# Designing a nanobody against a Saccharothrix helix-turn-helix protein

The target is a helix-turn-helix protein from Saccharothrix, possibly one domain of a larger chain.

Target sequence: MPRTTTRTNGVAIRTIRVLSGLSVRDVVARLDDLGVSAHPDHIRNLETGARKGSREELVAALATVLDVPFETIASIR

Starting nanobody: EVQLVESGGGLVQAGGSLRLSCAASGFTLTNSLIYWYRQAPGKEREWVAAIDVFGDTNYADSVKGRFTISRDNSKNTVYLQMNSLKPEDTAVYYCNVLKFYSPRRRRFYWGQGTQVTVSS

Backbone model:
Amino acid sequence: MPRTTTRTNGVAIRTIRVLSGLSVRDVVARLDDLGVSAHPDHIRNLETGARKGSREELVAALATVLDVPFETIASIR
Amino acid sequence: EVQLVESGGGLVQAGGSLRLSCAASGFTLTNSLIYWYRQAPGKEREWVAAIDVFGDTNYADSVKGRFTISRDNSKNTVYLQMNSLKPEDTAVYYCNVLKFYSPRRRRFYWGQGTQVTVSS
């Protein structure tokens, strides 16, 4: 297996983003403010499940942007 | 005042089925992301299934194809249908609701848990 990939719950990511009133571009901008670069398509693919996970740094930053515990959008380590 | 109450757990033979229920009172399940989690003795809690406001669902790989989450908003209740149960499904199952009252105001609610024991 390559380096660790954290599995994500895309249904949770999308739902929290939508109910928080954030666009995908808003999420990308906030990730960038935290020093984490991600293309909007990467976020969209996590939401649909086309991408099953991402590196831990990105998932942790995403949880911060969405203001939820890490475990809410990711598999428990 | 505010409660999530799980029910439907019990002892079942491997290969059997159970249906868990989670009834909410004191708030409505609208604008909620709803999870079932489980925790086996000595292990960390893990999510099992989730359902969103649009009815979209997601499942942990270990239960995919065997478990089905659903909701009935008229009864303010969420269900977990568990089929083809295995001993490794033995755990306390918790209902968890992330309720959005506004974009910036959200609450987590947890039930007390219901024990599921699957014997070989």

Residues are numbered sequentially along each chain, not by an antibody convention. The target's site includes a helical stretch from Val11 to Ser20, the loop before it, and the region from Leu66 to the C terminus. The nanobody meets it with its three binding loops, CDR1 to CDR3, and part of its framework. All structures and binding outcomes here are computed, not measured. Each mutant is compared with the best design so far, called the working design.

1. N31I/D52Y/F100Y alters all three loops. Asn31 (CDR1) grazes target Leu19, Asp52 (CDR2) contacts target Val11 and hydrogen-bonds to Thr15, and Phe100 (CDR3) lies against target Ile16 and Leu19. Predicted binding is weaker, so the starting design stays. Ile31 rests on target Leu19 and Tyr100 hydrogen-bonds to target Ser20, but Tyr52 loses the Thr15 bond and Tyr100 leaves Ile16, which may outweigh those additions.

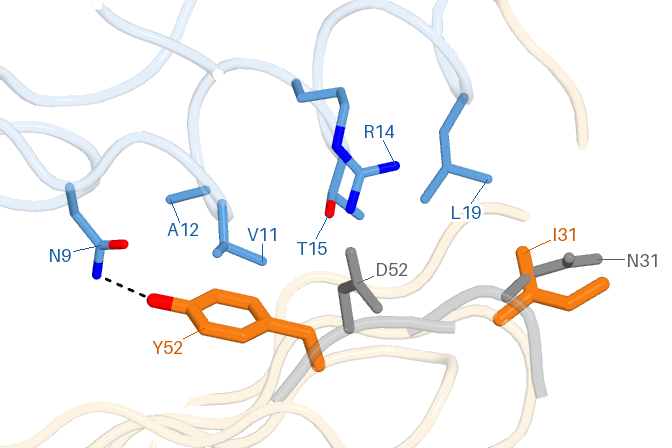
D52Y and N31I near target Val11, Thr15 and Leu19, with old side chains gray, new ones orange and target residues blue. Only one of the repeated predictions is pictured each time, with dashes for its possible hydrogen bonds; the text counts only contacts that most of the models share.

2. In N31G/N58G/P103R, Asn31 changes along with Asn58 (CDR2), which touches target Val11 and hydrogen-bonds to Asn9, and Pro103 (CDR3), which sits against target Ser20. The result is a predicted loss, and the mutant is dropped. Arg103 reaches target Ser20 and Gly21, while the glycines make little contact and may loosen their loops.

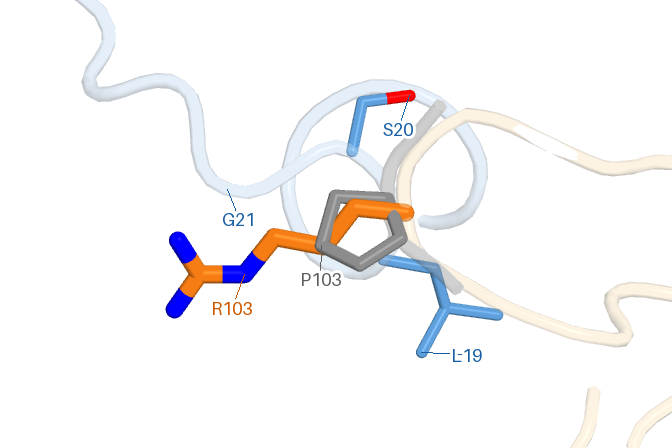
P103R beside target Leu19, Ser20 and Gly21.

3. A50P replaces a CDR2 alanine that only brushes target Asn9. Predicted binding is essentially unchanged, and alanine stays. Pro50 contacts target Asn9 and Val11, but the binder's Asn58 loses its hold on Asn9, so the effects may cancel.

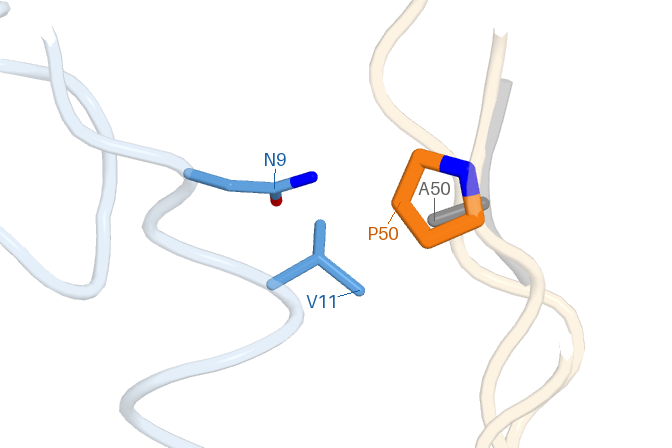
A50P beside target Asn9 and Val11.

4. L33Y/D52P/R106Y changes Asp52 together with Leu33 (CDR1), which lies against target Ala12 and Ile16, and Arg106 (CDR3), which hydrogen-bonds to target Ser20 and the Leu66 backbone. The combination is predicted to impair binding severely and is discarded. No reliable complex emerges, so crowding at position 33 and lost hydrogen bonds are only possible causes.

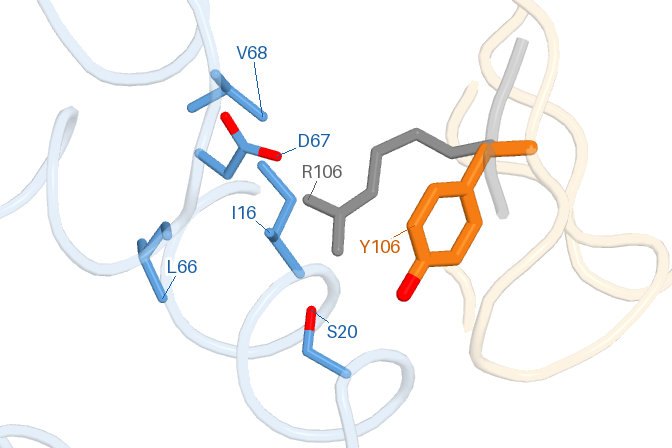
R106Y laid onto the earlier design's pose, near target Ser20, Leu66 and Asp67.

5. N31G now appears alone, removing the side chain that grazes target Leu19. Predicted binding is weaker, and asparagine is retained. Gly31 still skims Leu19, so the contacts do not explain the loss.

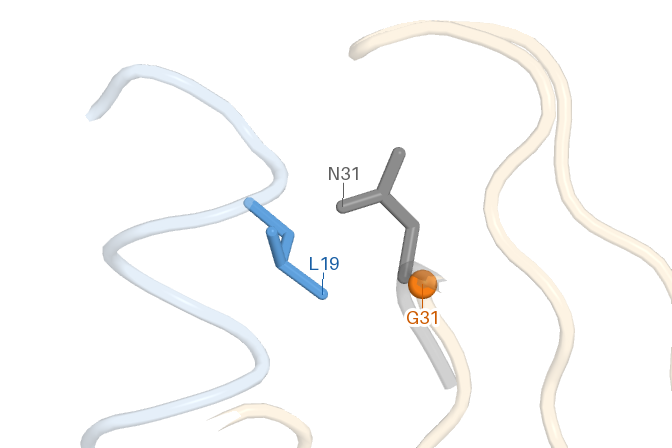
N31G beside target Leu19.

6. D52L/R106L puts leucine in place of Asp52, the partner of target Thr15, and Arg106, the partner of target Ser20 and Leu66. A large predicted loss rules it out. The complex cannot be placed with confidence. Leucine side chains cannot hydrogen-bond, which suggests that at least one position needs a polar group.

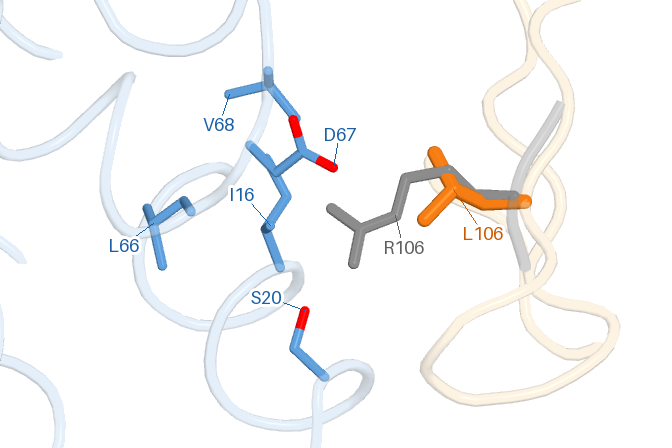
R106L laid onto the earlier design's pose, near target Ser20, Leu66 and Asp67.

7. Y35M/A50I/N58F replaces Ala50 and Asn58, both near target Asn9, and Tyr35 (CDR1), which hydrogen-bonds to the backbone of target Thr72. Predicted binding holds about level, and the working design stands. Ile50 contacts target Asn9, Val11 and Ala12, Phe58 meets Val11, and Met35 touches Thr72. The added packing may be offset by lost hydrogen bonds at positions 35 and 58 and a lost salt bridge from framework Arg45 to target Glu71.

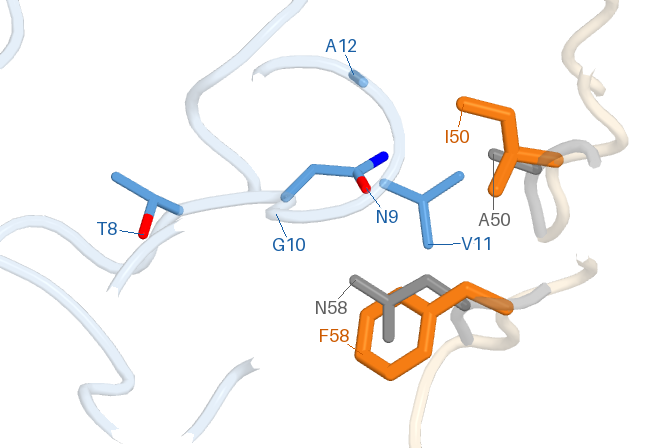
N58F and A50I near target Asn9, Val11 and Ala12.

8. A50I/F108Q replaces Ala50, at the edge of target Asn9, and Phe108 (CDR3), which rests on target Pro69. The pair is predicted to improve binding and becomes the working design. Ile50 nestles against target Val11 and Ala12, and Gln108 hydrogen-bonds to target Thr72, although the binder's Asp56 loses its salt bridge to Arg14. Better hydrophobic filling and the new bond could both contribute.

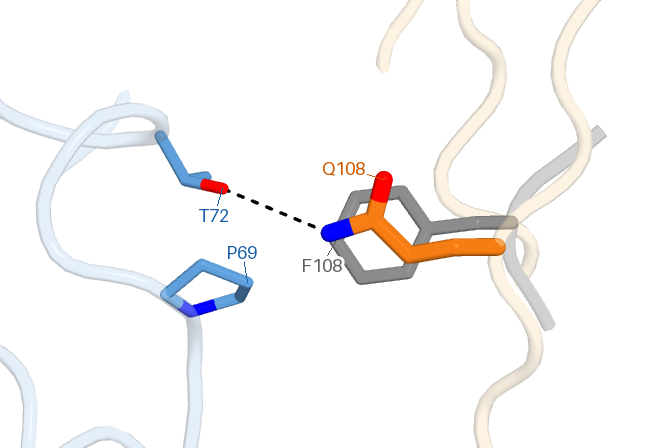
F108Q beside target Pro69 and Thr72.

9. V53F/F100W enlarges Val53 (CDR2) and Phe100, which both touch target Leu19. Predicted binding is weaker, so neither substitution is kept. Phe53 adds target Thr15, and Trp100 hydrogen-bonds to target Ser20. However, binder Tyr37 and Asn58 lose hydrogen bonds to target Glu71 and Asn9, perhaps because the bulkier rings shift the nanobody.

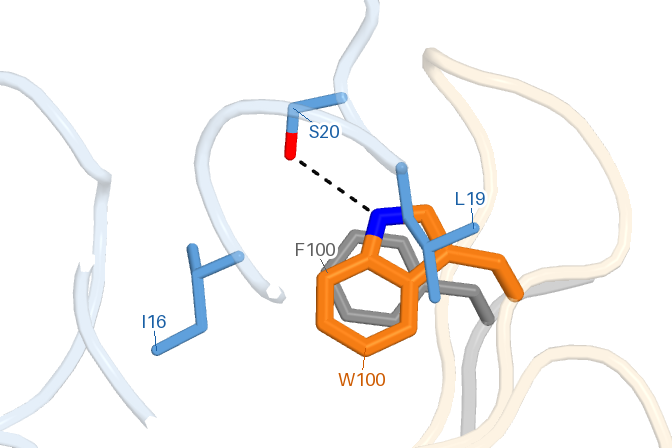
F100W beside target Ile16, Leu19 and Ser20.

10. R106K keeps the positive charge of the arginine that bonds to target Ser20 and Leu66. This brings a predicted gain and is carried forward. Lys106 gives up Ser20 but hydrogen-bonds to the backbone of target Leu66 and Asp67, lies along Val68, and forms a salt bridge with Asp67. Its compact amino group probably suits this cluster of oxygen atoms.

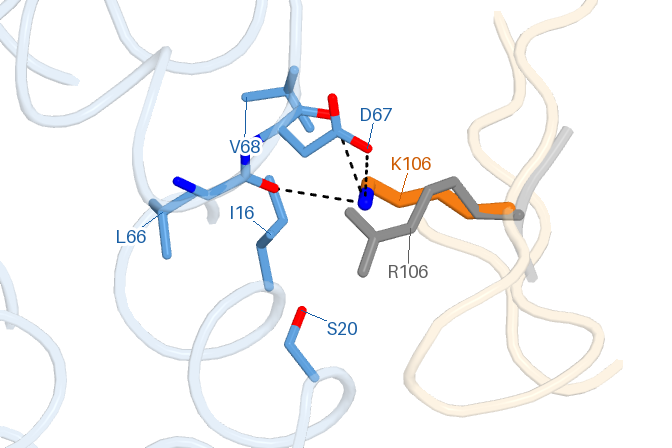
R106K near target Ser20, Leu66, Asp67 and Val68.

11. D52N/F54W/N58D lies within CDR2, where Asp52 bonds to target Thr15, Phe54 leans on target Arg14, and Asn58 now only skirts target Asn9 and Val11. Predicted binding is stronger, and all three substitutions join the working design. Asn52 preserves the Thr15 bond, Trp54 covers target Thr15 and Val18, and Asp58 makes little contact. The broad tryptophan ring is a plausible source of the gain, though its effect is not isolated.

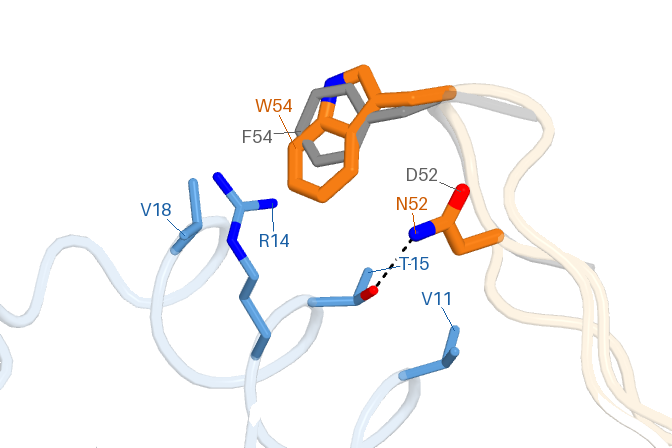
D52N and F54W near target Val11, Arg14, Thr15 and Val18.

12. N31F/I50Y/F100Y places aromatic rings at Asn31, near target Leu19, and at Ile50, against target Asn9, Val11 and Ala12. It also adds a hydroxyl to Phe100, over target Ile16 and Leu19. Predicted binding is much weaker, and the mutant is set aside. Tyr50 hydrogen-bonds to the target backbone and Tyr100 to target Ser20, while Phe31 hardly engages. Tyr100 again leaves Ile16, and binder Val53 leaves Leu19, suggesting that the new bonds cost hydrophobic fit.

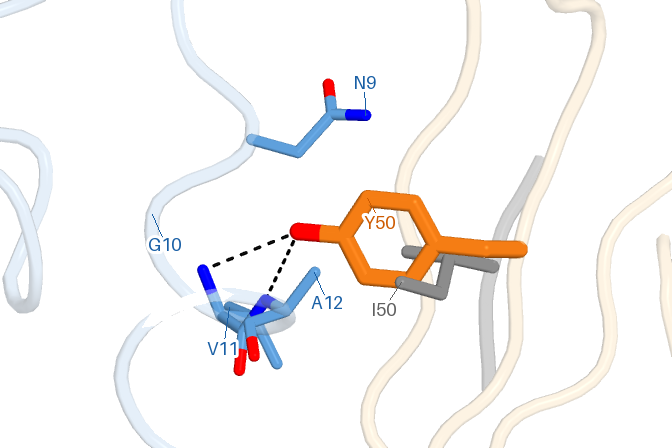
I50Y near target Asn9, Val11 and Ala12.

13. K106F/Q108Y replaces the CDR3 partners of target Asp67 and Thr72, respectively. The pair is predicted to impair binding and is not adopted. Tyr108 keeps a bond to target Thr72 and touches Pro69, but Phe106 merely rests on target Asp67 and Val68. The lost salt bridge and backbone bonds probably matter, and binder Arg104 now approaches the like-charged target Arg30.

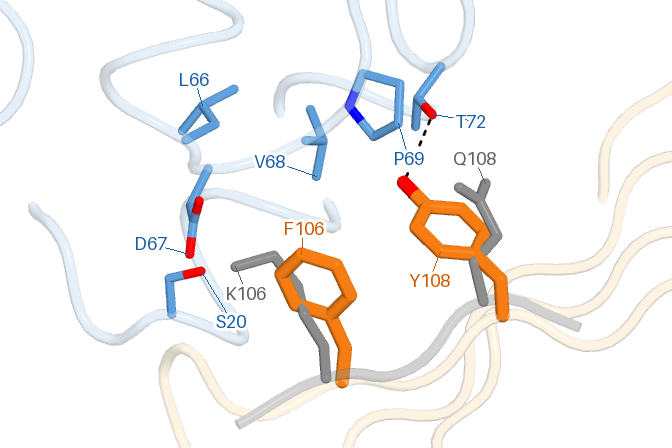
K106F and Q108Y near target Leu66, Asp67, Pro69 and Thr72.

14. W54D/K106F replaces Trp54, over target Thr15 and Val18, and Lys106, paired with target Asp67. The predicted loss is large, leaving the working design in place. Asp54 makes no stable contact, Phe106 again lacks the polar bonds, and binder Arg45 loses its salt bridge to target Glu71. The steeper fall than in mutant 13 hints that Trp54 matters, though position 108 also differs.

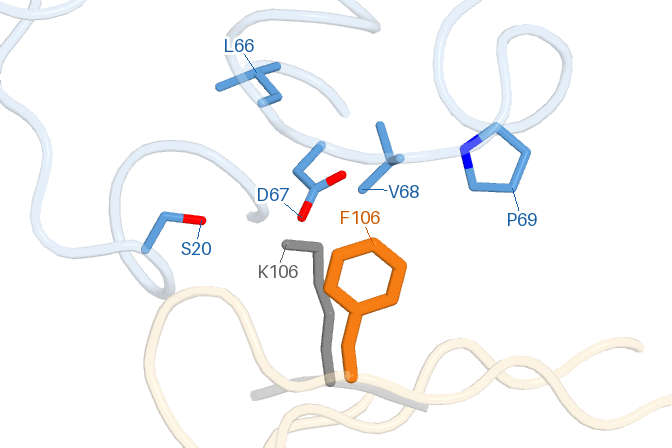
K106F near target Asp67, Val68 and Pro69.

15. D58N/K106R/Q108F restores starting residues in place of Asp58, which grazes target Val11, and Lys106 and Gln108, which bond to target Asp67 and Thr72. Predicted binding is about the same, and the working design is retained. Asn58 remains peripheral, Arg106 regains target Ser20, and Phe108 spreads over target Val68, Pro69 and Thr72. These contacts may compensate for those lost, so lysine's advantage could depend on its neighbors.

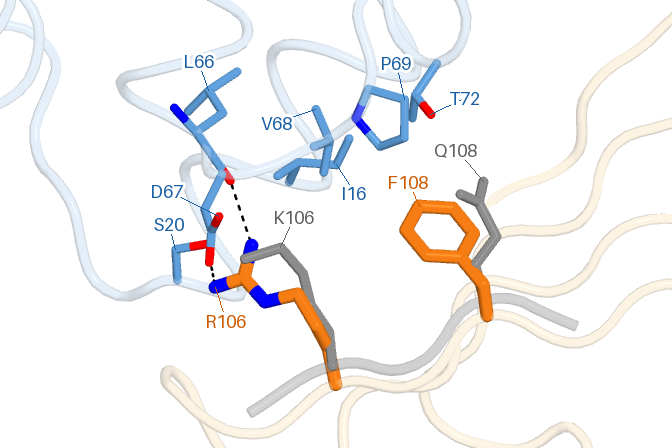
K106R and Q108F near target Ser20, Asp67, Pro69 and Thr72.

16. L33H/T57F/F100L changes Leu33, against target Ala12, Thr15 and Ile16; Thr57 (CDR2), at the fringe of target Val11; and Phe100, over target Ile16 and Leu19. A large predicted loss follows, and the mutant is rejected. No dependable binding arrangement is found, but altering two side chains that cover Ile16 may disrupt the hydrophobic center.

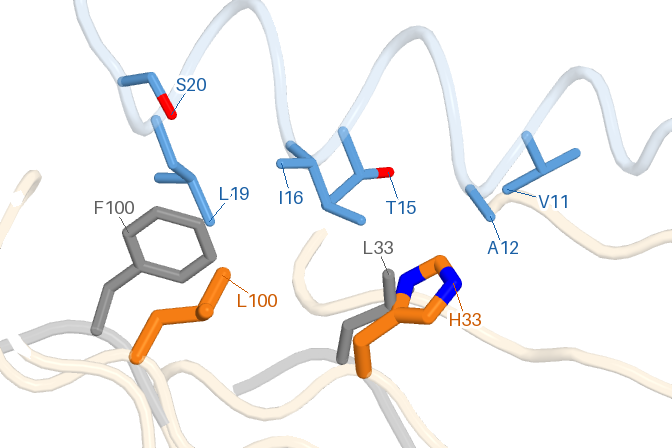
L33H and F100L near target Ala12, Thr15, Ile16 and Leu19.

The best design overall is mutant 11, which carries A50I/D52N/F54W/N58D/R106K/F108Q. Its predicted binding is far stronger than that of the starting nanobody, and its interface is modeled with confidence.

Final nanobody: EVQLVESGGGLVQAGGSLRLSCAASGFTLTNSLIYWYRQAPGKEREWVAIINVWGDTDYADSVKGRFTISRDNSKNTVYLQMNSLKPEDTAVYYCNVLKFYSPRRKRQYWGQGTQVTVSS

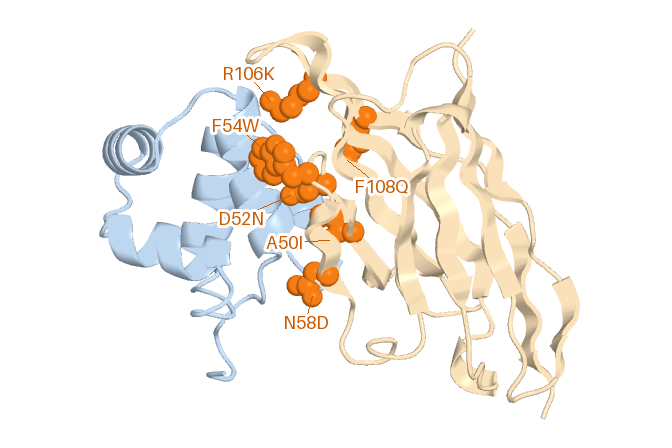
The final complex, with the target pale blue, the binder pale orange and side chains that differ from the start as orange spheres.

Against this target, the predictions favor well-fitted hydrophobic cover of the helix from Val11 to Leu19, supplied by binder Leu33, Ile50, Val53, Trp54, Leu98 and Phe100. Position 52 appears to suit a small polar residue, Asn or Asp, that hydrogen-bonds to target Thr15. Position 106 favors a positive hydrogen-bond donor, with lysine reaching target Asp67 and the nearby backbone. Position 108 accommodates glutamine or phenylalanine near target Thr72. Binder Tyr35, Arg45 and Asp61 complete the rim by pairing with target Thr72, Glu71 and Arg7.

The predictions disfavor glycine at binder position 31. They also disfavor mutants that replace Leu33 or Phe100, put aspartate at 54, or give up the hydrogen bonds at 52 or 106, although those substitutions appear only in combinations. A new hydrogen bond or a larger ring is no assurance of a predicted gain when existing contacts are lost.